Client: The target is a cytoplasmic protein from Listeria: MEALYQEIANQVNNVIPEDWSRLLLYSEMDQYRGATFFYYYPVEGKDPIYSLDIEDMEHIDMDEVQNGLSNLNGLLRDLWFLFIDNKQEPWKSLNLSLDSEGKFNIQYSYDDLEKDGYDYIERAKIWKYEKLGILANIKDVSDCKLIEKYKKDASKKK
The starting minibinder is: MKILEKKIKKTDDKTYKLFKLKLDDGSEIYLLYIFDKKKGIYLSYIAPDPDFPEIKEVYKIIYEN

Computed backbone of the complex, before any changes:
Amino acid sequence: MEALYQEIANQVNNVIPEDWSRLLLYSEMDQYRGATFFYYYPVEGKDPIYSLDIEDMEHIDMDEVQNGLSNLNGLLRDLWFLFIDNKQEPWKSLNLSLDSEGKFNIQYSYDDLEKDGYDYIERAKIWKYEKLGILANIKDVSDCKLIEKYKKDASKKK
Amino acid sequence: MKILEKKIKKTDDKTYKLFKLKLDDGSEIYLLYIFDKKKGIYLSYIAPDPDFPEIKEVYKIIYEN
């Protein structure tokens, strides 16, 4: 397991084209389907950068970034299978944080992803709000309503 | 593990990367990565055969041109 954590950390670092201070990664997986993304904070700059937006940066080879993100997702799939190989219930989602000093944290969730009625896009927007403190597009009425609904639902839970 | 097939298809708003792999035990699997720029997401699929819905759809997209 530690070797796989190191491979994941190395792959995220290899995809990022600049010096960074912190990153947050999210992954969801079931037997057939998966999604993995991260945000990183550049040392120079104010806003975190979305992993899929890296390919749009100046002088970046889009195919290399996409191959790197594919490899990263493959490592998360390997981590998912590791639970199966160890005869444990596989995680349904995870949150991973890493900073430039090497401080690494991973948290697994086994909750049914659909239990609250949010789809993947909605879950990703909620994640962005929760982890980054960034509201969804403030001009988008549907994003604002989503976050307001989420806040209301979260205040009702113990 | 051997790559038996690799197909890359780019449309206006998506990139599809499809791999057919032969595993060490002789079995075959399909890996599909979809980069959807319009929605700002990327997704992965792993399946044992090409009749899996997302794999089947991508084969249609690859061969329509």

Consultant: All the structures and binding outcomes that follow come from computation, and none is a measurement.

Client: What does K17R+I46M+A47H do?

Consultant: It is predicted to strengthen binding and becomes the reference. On the binder's second strand, Arg17 rests against target Gln66 and Asn67, where lysine hydrogen-bonded to Asn67. On the fourth, Met46 keeps the backbone hydrogen bond to target Tyr32 and the contact with Phe81, while its side chain trades Tyr32 for Arg77. His47 now lies against Tyr32, where alanine had no lasting contact. The three replacements share the credit.

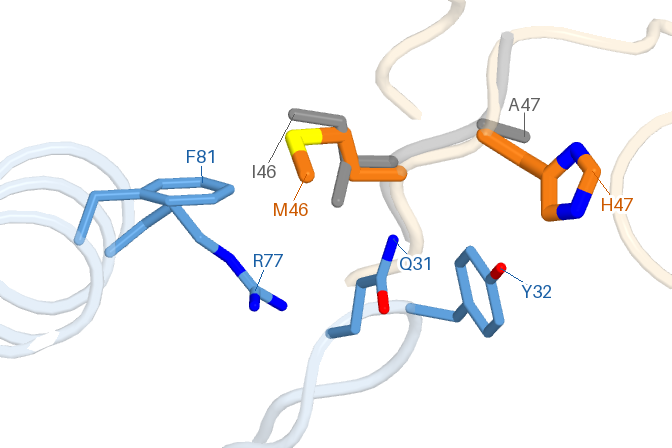
I46M+A47H is shown near target Tyr32, Arg77 and Phe81, with old side chains gray, new ones orange and target residues blue. Throughout, dashed lines are the polar contacts of just the one model drawn; the discussion ignores those that don't recur across predictions.

Client: And T15H+R17N+K37H?

Consultant: It is a much poorer predicted binder, with no reliable placement on the target. In the reference, binder Thr15 and Arg17 touch target Gln66, and loop residue Lys37 forms salt bridges with target Glu55 and Asp56. A mostly neutral histidine would replace that charge poorly, though the cause is unresolved.

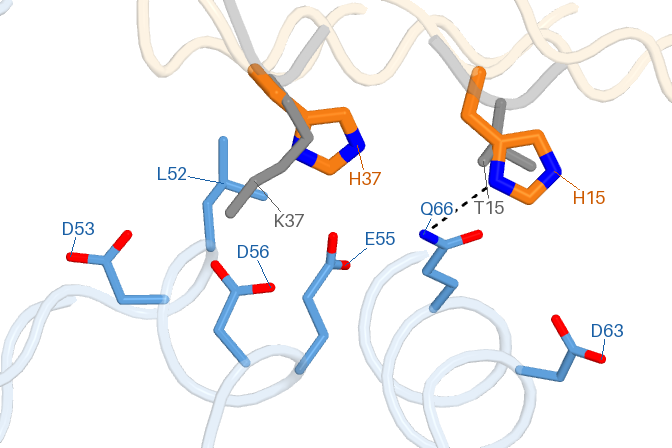
K37H+T15H is shown with target Glu55, Asp56 and Gln66.

Client: What about F35Y+S44W+H47A?

Consultant: The calculation strongly disfavors it and finds no convincing complex. Binder Ser44 normally hydrogen-bonds to the target's Gly34 backbone and to Asn73, in a space that tryptophan may overfill. The variant also alters Phe35 on the third strand and removes the His47 ring that meets target Tyr32.

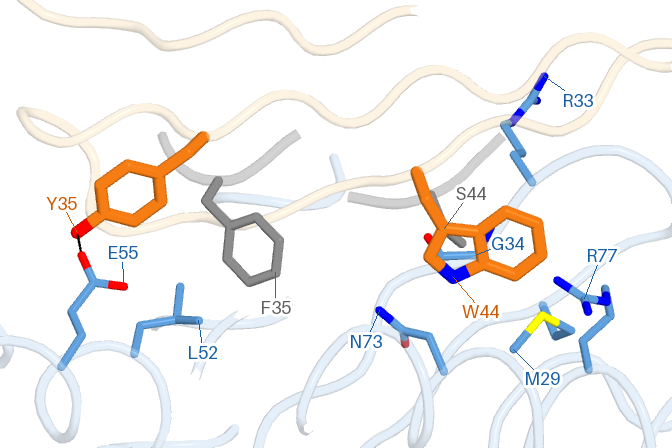
S44W+F35Y is shown with target Gly34, Leu52 and Asn73.

Client: How does F35Y+F52I fare?

Consultant: It is expected to reduce affinity sharply, again without a dependable binding mode. Binder Phe35 sits against target Leu52, Gln66 and Leu69, a largely greasy site that may not accommodate a hydroxyl. Binder Phe52, in a loop, also gives up the ring that meets target Tyr32 and Arg33.

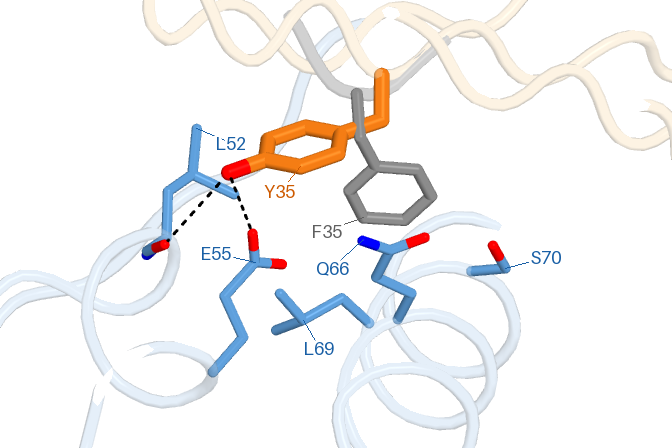
F35Y is shown beside target Leu52, Gln66 and Leu69.

Client: What happens with R17P?

Consultant: Predicted binding is far weaker, and the binder cannot be placed with confidence. Proline removes the arginine that reaches target Gln66 and Asn67. It also lacks a backbone NH, so it probably disturbs the binder's second strand.

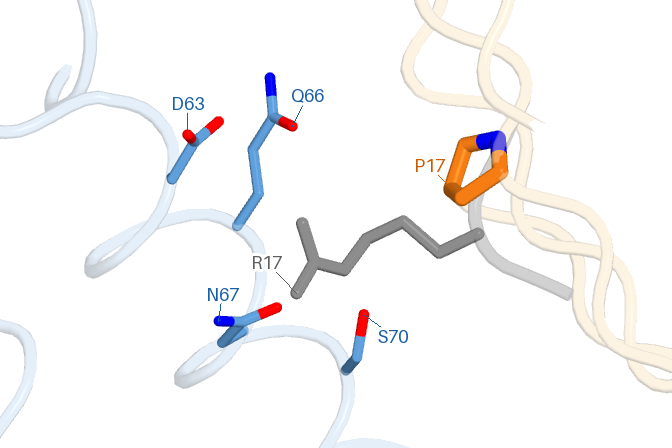
R17P is shown near target Gln66 and Asn67.

Client: And G40K+Y42H?

Consultant: This pair is expected to enhance affinity and is carried forward. Lys40, on the binder's fourth strand, retains glycine's backbone hydrogen bond to target Tyr50. It adds salt bridges with target Asp53 and Asp56, plus packing and a hydrogen bond at Leu52. Binder His42 touches target Leu52 and Leu69, giving up tyrosine's Asn73 contact and its hydrogen bond to the Leu69 backbone. Binder Lys37 loses its bridge to target Glu55. A positive charge beside two aspartates is a plausible explanation, although the replacements come together.

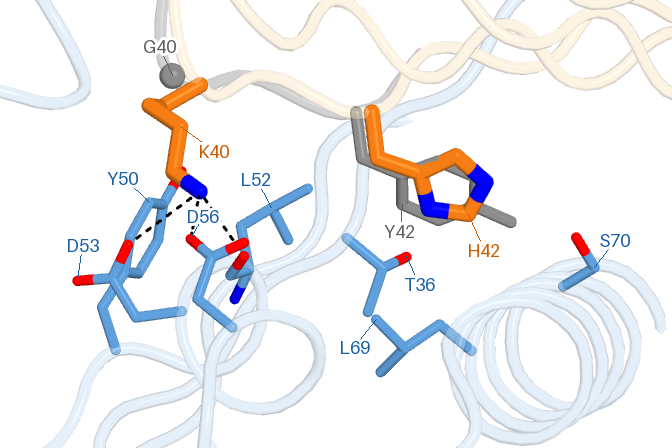
Y42H+G40K is shown with target Leu52, Asp53, Asp56 and Leu69.

Client: What does Y45V+M46V+F52D give?

Consultant: It gives a far poorer predicted binder. Val45 hardly reaches target Arg33, which tyrosine lay against. Val46 keeps its backbone bond but loses target Phe81, and binder His47 leaves target Tyr32. Binder Asp52 swaps the Tyr32 contact for a salt bridge with Arg33, which apparently cannot make up for the lost packing.

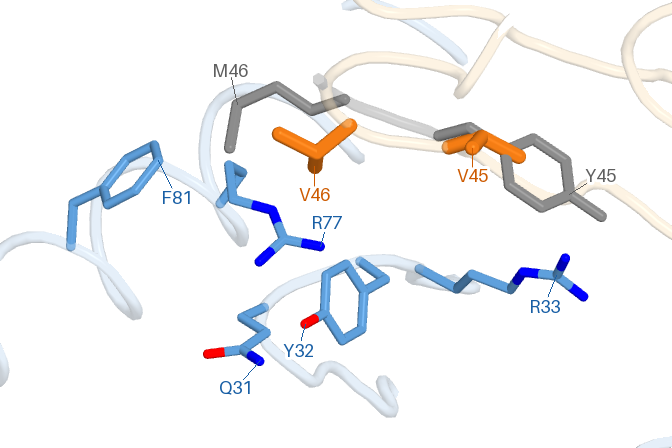
M46V+Y45V is shown with target Tyr32, Arg33 and Phe81.

Client: What about I41Q+F52L?

Consultant: It is strongly disfavored by the calculation, and the contacts do not show why. Binder Gln41 still touches target Tyr120 and Ile121, and binder Leu52 still touches target Tyr32. A polar amide may suit that hydrophobic pair less well than isoleucine.

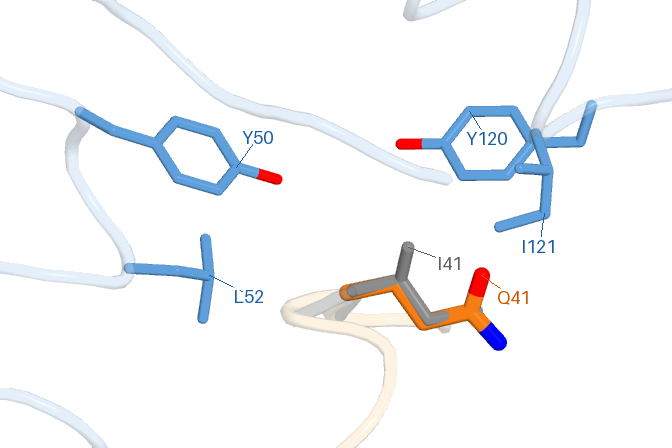
I41Q is shown beside target Tyr120 and Ile121.

Client: And H42L?

Consultant: It is a better predicted binder and becomes the reference. Binder Leu42 keeps the contact with target Leu69 and drops the one with Leu52, while binder Arg17 gains a hydrogen bond to target Ser70. A nonpolar side chain probably suits Leu69 better than imidazole does.

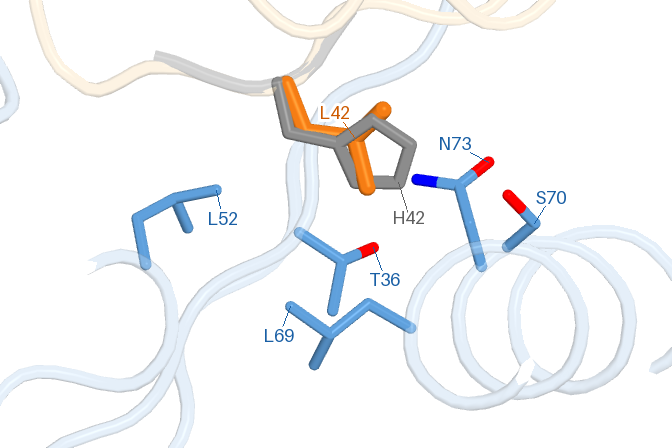
H42L is shown with target Leu52, Leu69 and Ser70.

Client: How does I41L+L43Q do?

Consultant: It is predicted to weaken binding greatly, and the binder docks differently. Originally, binder Ile41 and Leu43 both lean on target Tyr120. Now Leu41 meets target Met1, Phe83 and Tyr108, and Gln43 hydrogen-bonds to target Asn105. The shift suggests that the hydrophobic pair helps anchor the original arrangement.

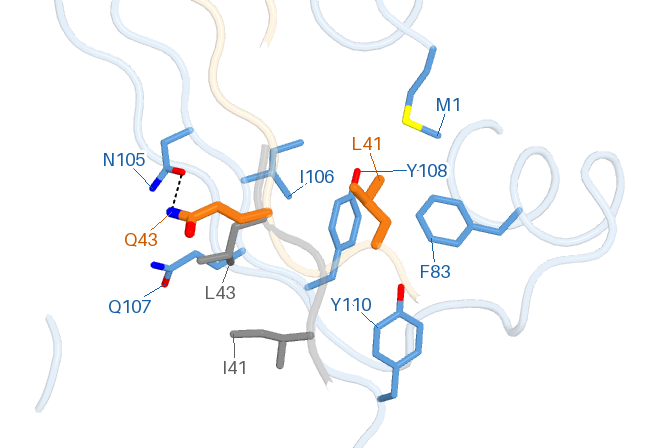
I41L+L43Q is shown near target Phe83, Asn105 and Tyr108, with the earlier binder overlaid on the variant's pose.

Client: What about K40F+L43F+F52I?

Consultant: Expected affinity falls steeply. Binder Phe40 rests on target Tyr50 but has none of lysine's hydrogen bonds or salt bridges. Binder Phe43 leaves target Tyr120, and Ile52 has no lasting partner. Larger hydrophobic groups seem to be no substitute for matched charge and shape.

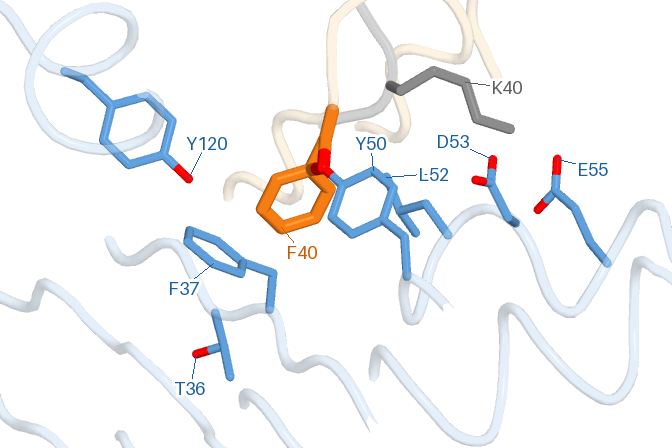
K40F is shown with target Tyr50, Leu52 and Asp53.

Client: And R17Y+F35W+L43E?

Consultant: The calculation disfavors it heavily. Binder Tyr17 bonds to target Gln66 instead of Asn67 and Ser70, and binder Thr15 loses Gln66. Trp35 keeps phenylalanine's partners, though its bulk may strain the fit. Binder Glu43 abandons target Tyr120 for a salt bridge with Arg33, again trading packing for charge.

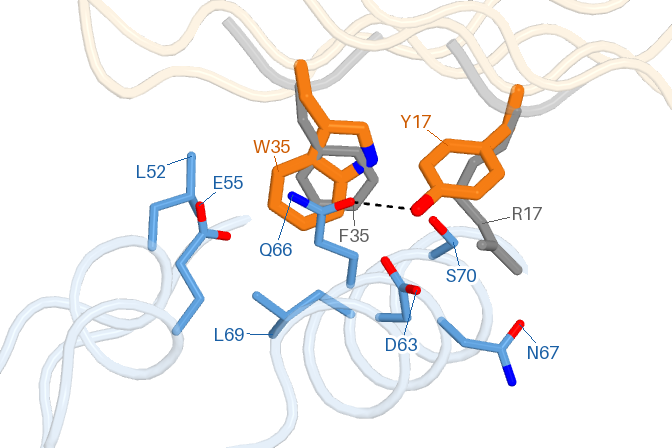
F35W+R17Y is shown with target Leu52, Gln66, Asn67 and Leu69.

Client: What does I41W+Y45S do?

Consultant: It is expected to reduce affinity. Binder Trp41 still contacts target Tyr120 and Ile121, but Ser45 only grazes Tyr32 and Arg33. Losing tyrosine's broad face against that arginine could be the cost, though the tryptophan may contribute.

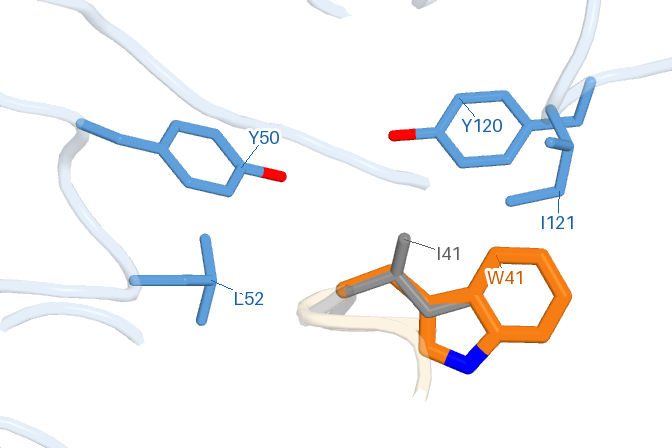
I41W is shown beside target Tyr120 and Ile121.

Client: And F52I by itself?

Consultant: It is predicted to weaken binding. Binder Phe52 lies against target Tyr32, whereas isoleucine makes no consistent contact. The ring's reach and flat surface probably matter, and this loss may be part of the trouble in the earlier variants containing F52I.

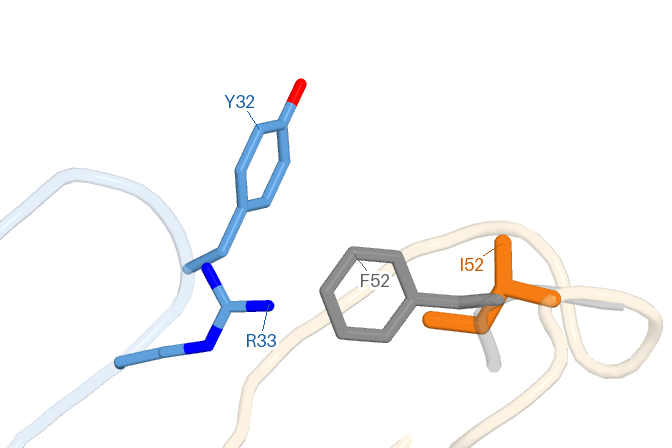
F52I is shown near target Tyr32 and Arg33.

Client: How about K37Y+L42Q+H47I?

Consultant: It is a much poorer predicted binder. Binder Tyr37 gains contact with target Met62 and a hydrogen bond to Gln66, where lysine was making little contact. However, binder Gln42 moves from target Leu69 to Leu52, and Ile47 loses target Tyr32. Binder Thr15 and Arg17 also each lose a hydrogen bond, so the damage may be spread out.

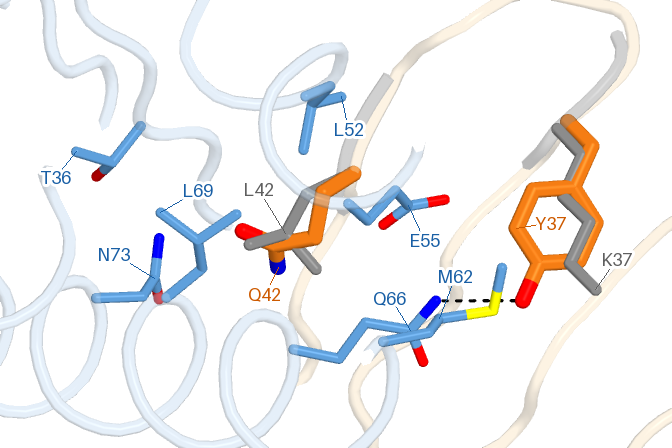
L42Q+K37Y is shown with target Leu52, Met62, Gln66 and Leu69.

Client: What happens with Y33K+F35M?

Consultant: Binding is predicted to weaken greatly. On the binder's third strand, Lys33 hydrogen-bonds to target Ser70 but lacks tyrosine's contact with Asn73. Met35 exchanges target Leu52 for Ser70, and binder Arg17 lets go of target Asn67. Two flexible chains probably cover this helix less well than two rings.

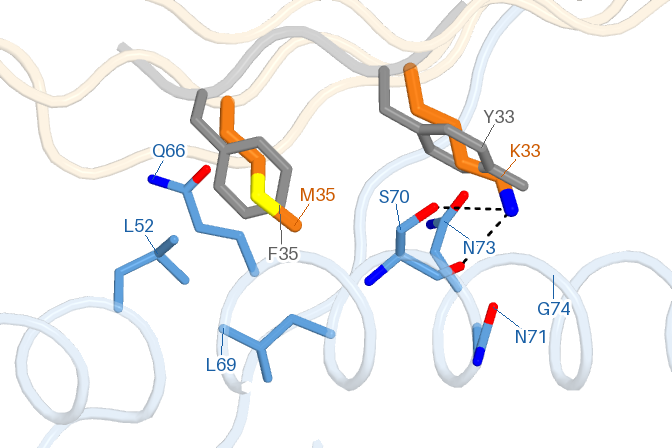
F35M+Y33K is shown with target Leu52, Leu69, Ser70 and Asn73.

Client: And R17L?

Consultant: It is disfavored by the calculation. Binder Arg17 hydrogen-bonds to target Asn67 and Ser70, while leucine scarcely brushes them. A short nonpolar side chain seems ill suited to this polar stretch.

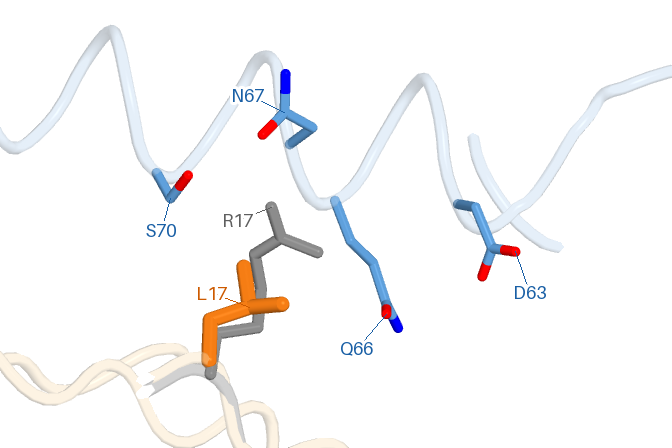
R17L is shown near target Gln66, Asn67 and Ser70.

Client: What about R17Y alone?

Consultant: Predicted affinity is about unchanged, and the reference keeps arginine. Binder Tyr17 rests on and hydrogen-bonds to target Gln66, replacing the bonds to Asn67 and Ser70, while binder Thr15 loses Gln66. Positive charge therefore seems dispensable here. The large drop with R17Y+F35W+L43E probably involves its other replacements.

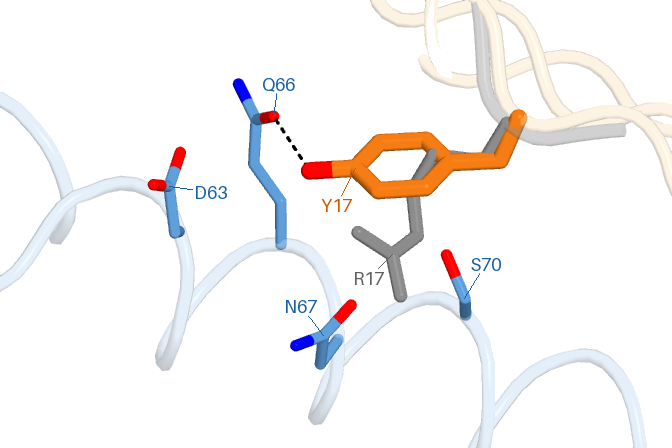
R17Y is shown near target Gln66, Asn67 and Ser70.

Client: And R17K+K40G+H47A?

Consultant: These reversions to the starting residues are expected to reduce affinity. Binder Lys17 bonds only to target Asn67, Gly40 keeps only the backbone bond to target Tyr50, and Ala47 loses target Tyr32. The three appear useful as a group, but their individual shares are unknown.

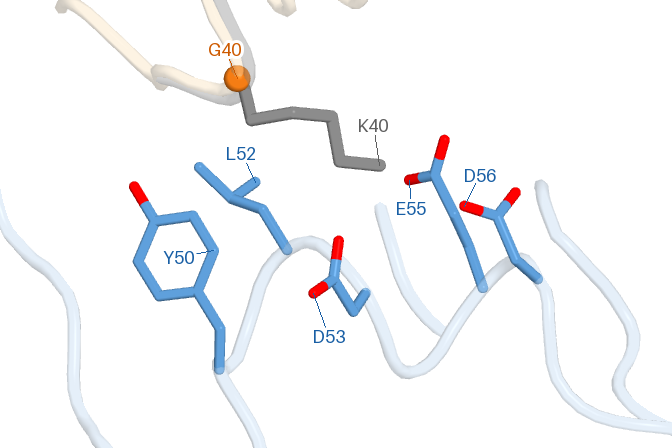
K40G is shown with target Tyr50, Asp53 and Asp56.

Client: Which design comes out best overall?

Consultant: The reference established by H42L is a far better predicted binder than the start, with a confidently modelled interface. It carries K17R+G40K+Y42L+I46M+A47H: MKILEKKIKKTDDKTYRLFKLKLDDGSEIYLLYIFDKKKKILLSYMHPDPDFPEIKEVYKIIYEN

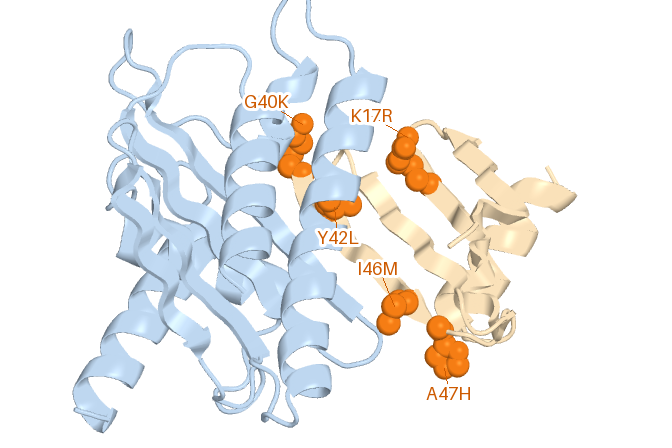
The final complex is shown with the target pale blue, the binder pale orange and side chains that differ from the start as orange spheres.

Client: What does this target want from a binder?

Consultant: The predictions favor a fourth strand that pairs with the target backbone, through binder Ser44 at target Gly34 and binder Met46 at target Tyr32. Along it, they favor Lys40 beside target Asp53 and Asp56, Leu42 against target Leu69, and hydrophobic Ile41 and Leu43 at target Tyr120. Met46 supplies the length to reach target Phe81.

They also favor rings: binder Tyr33 and Phe35 over the helix bearing target Ser70 and Leu69, and binder Tyr45, His47 and Phe52 around target Tyr32 and Arg33. Binder position 17 suits a long side chain that can hydrogen-bond, such as arginine or tyrosine.

The clearest replacements to avoid are proline or leucine at binder position 17 and isoleucine at 52. On evidence from combined replacements only, the predictions also argue against bulk at 44, polar residues at 41 to 43, small residues at 45, and giving up packing for a new salt bridge.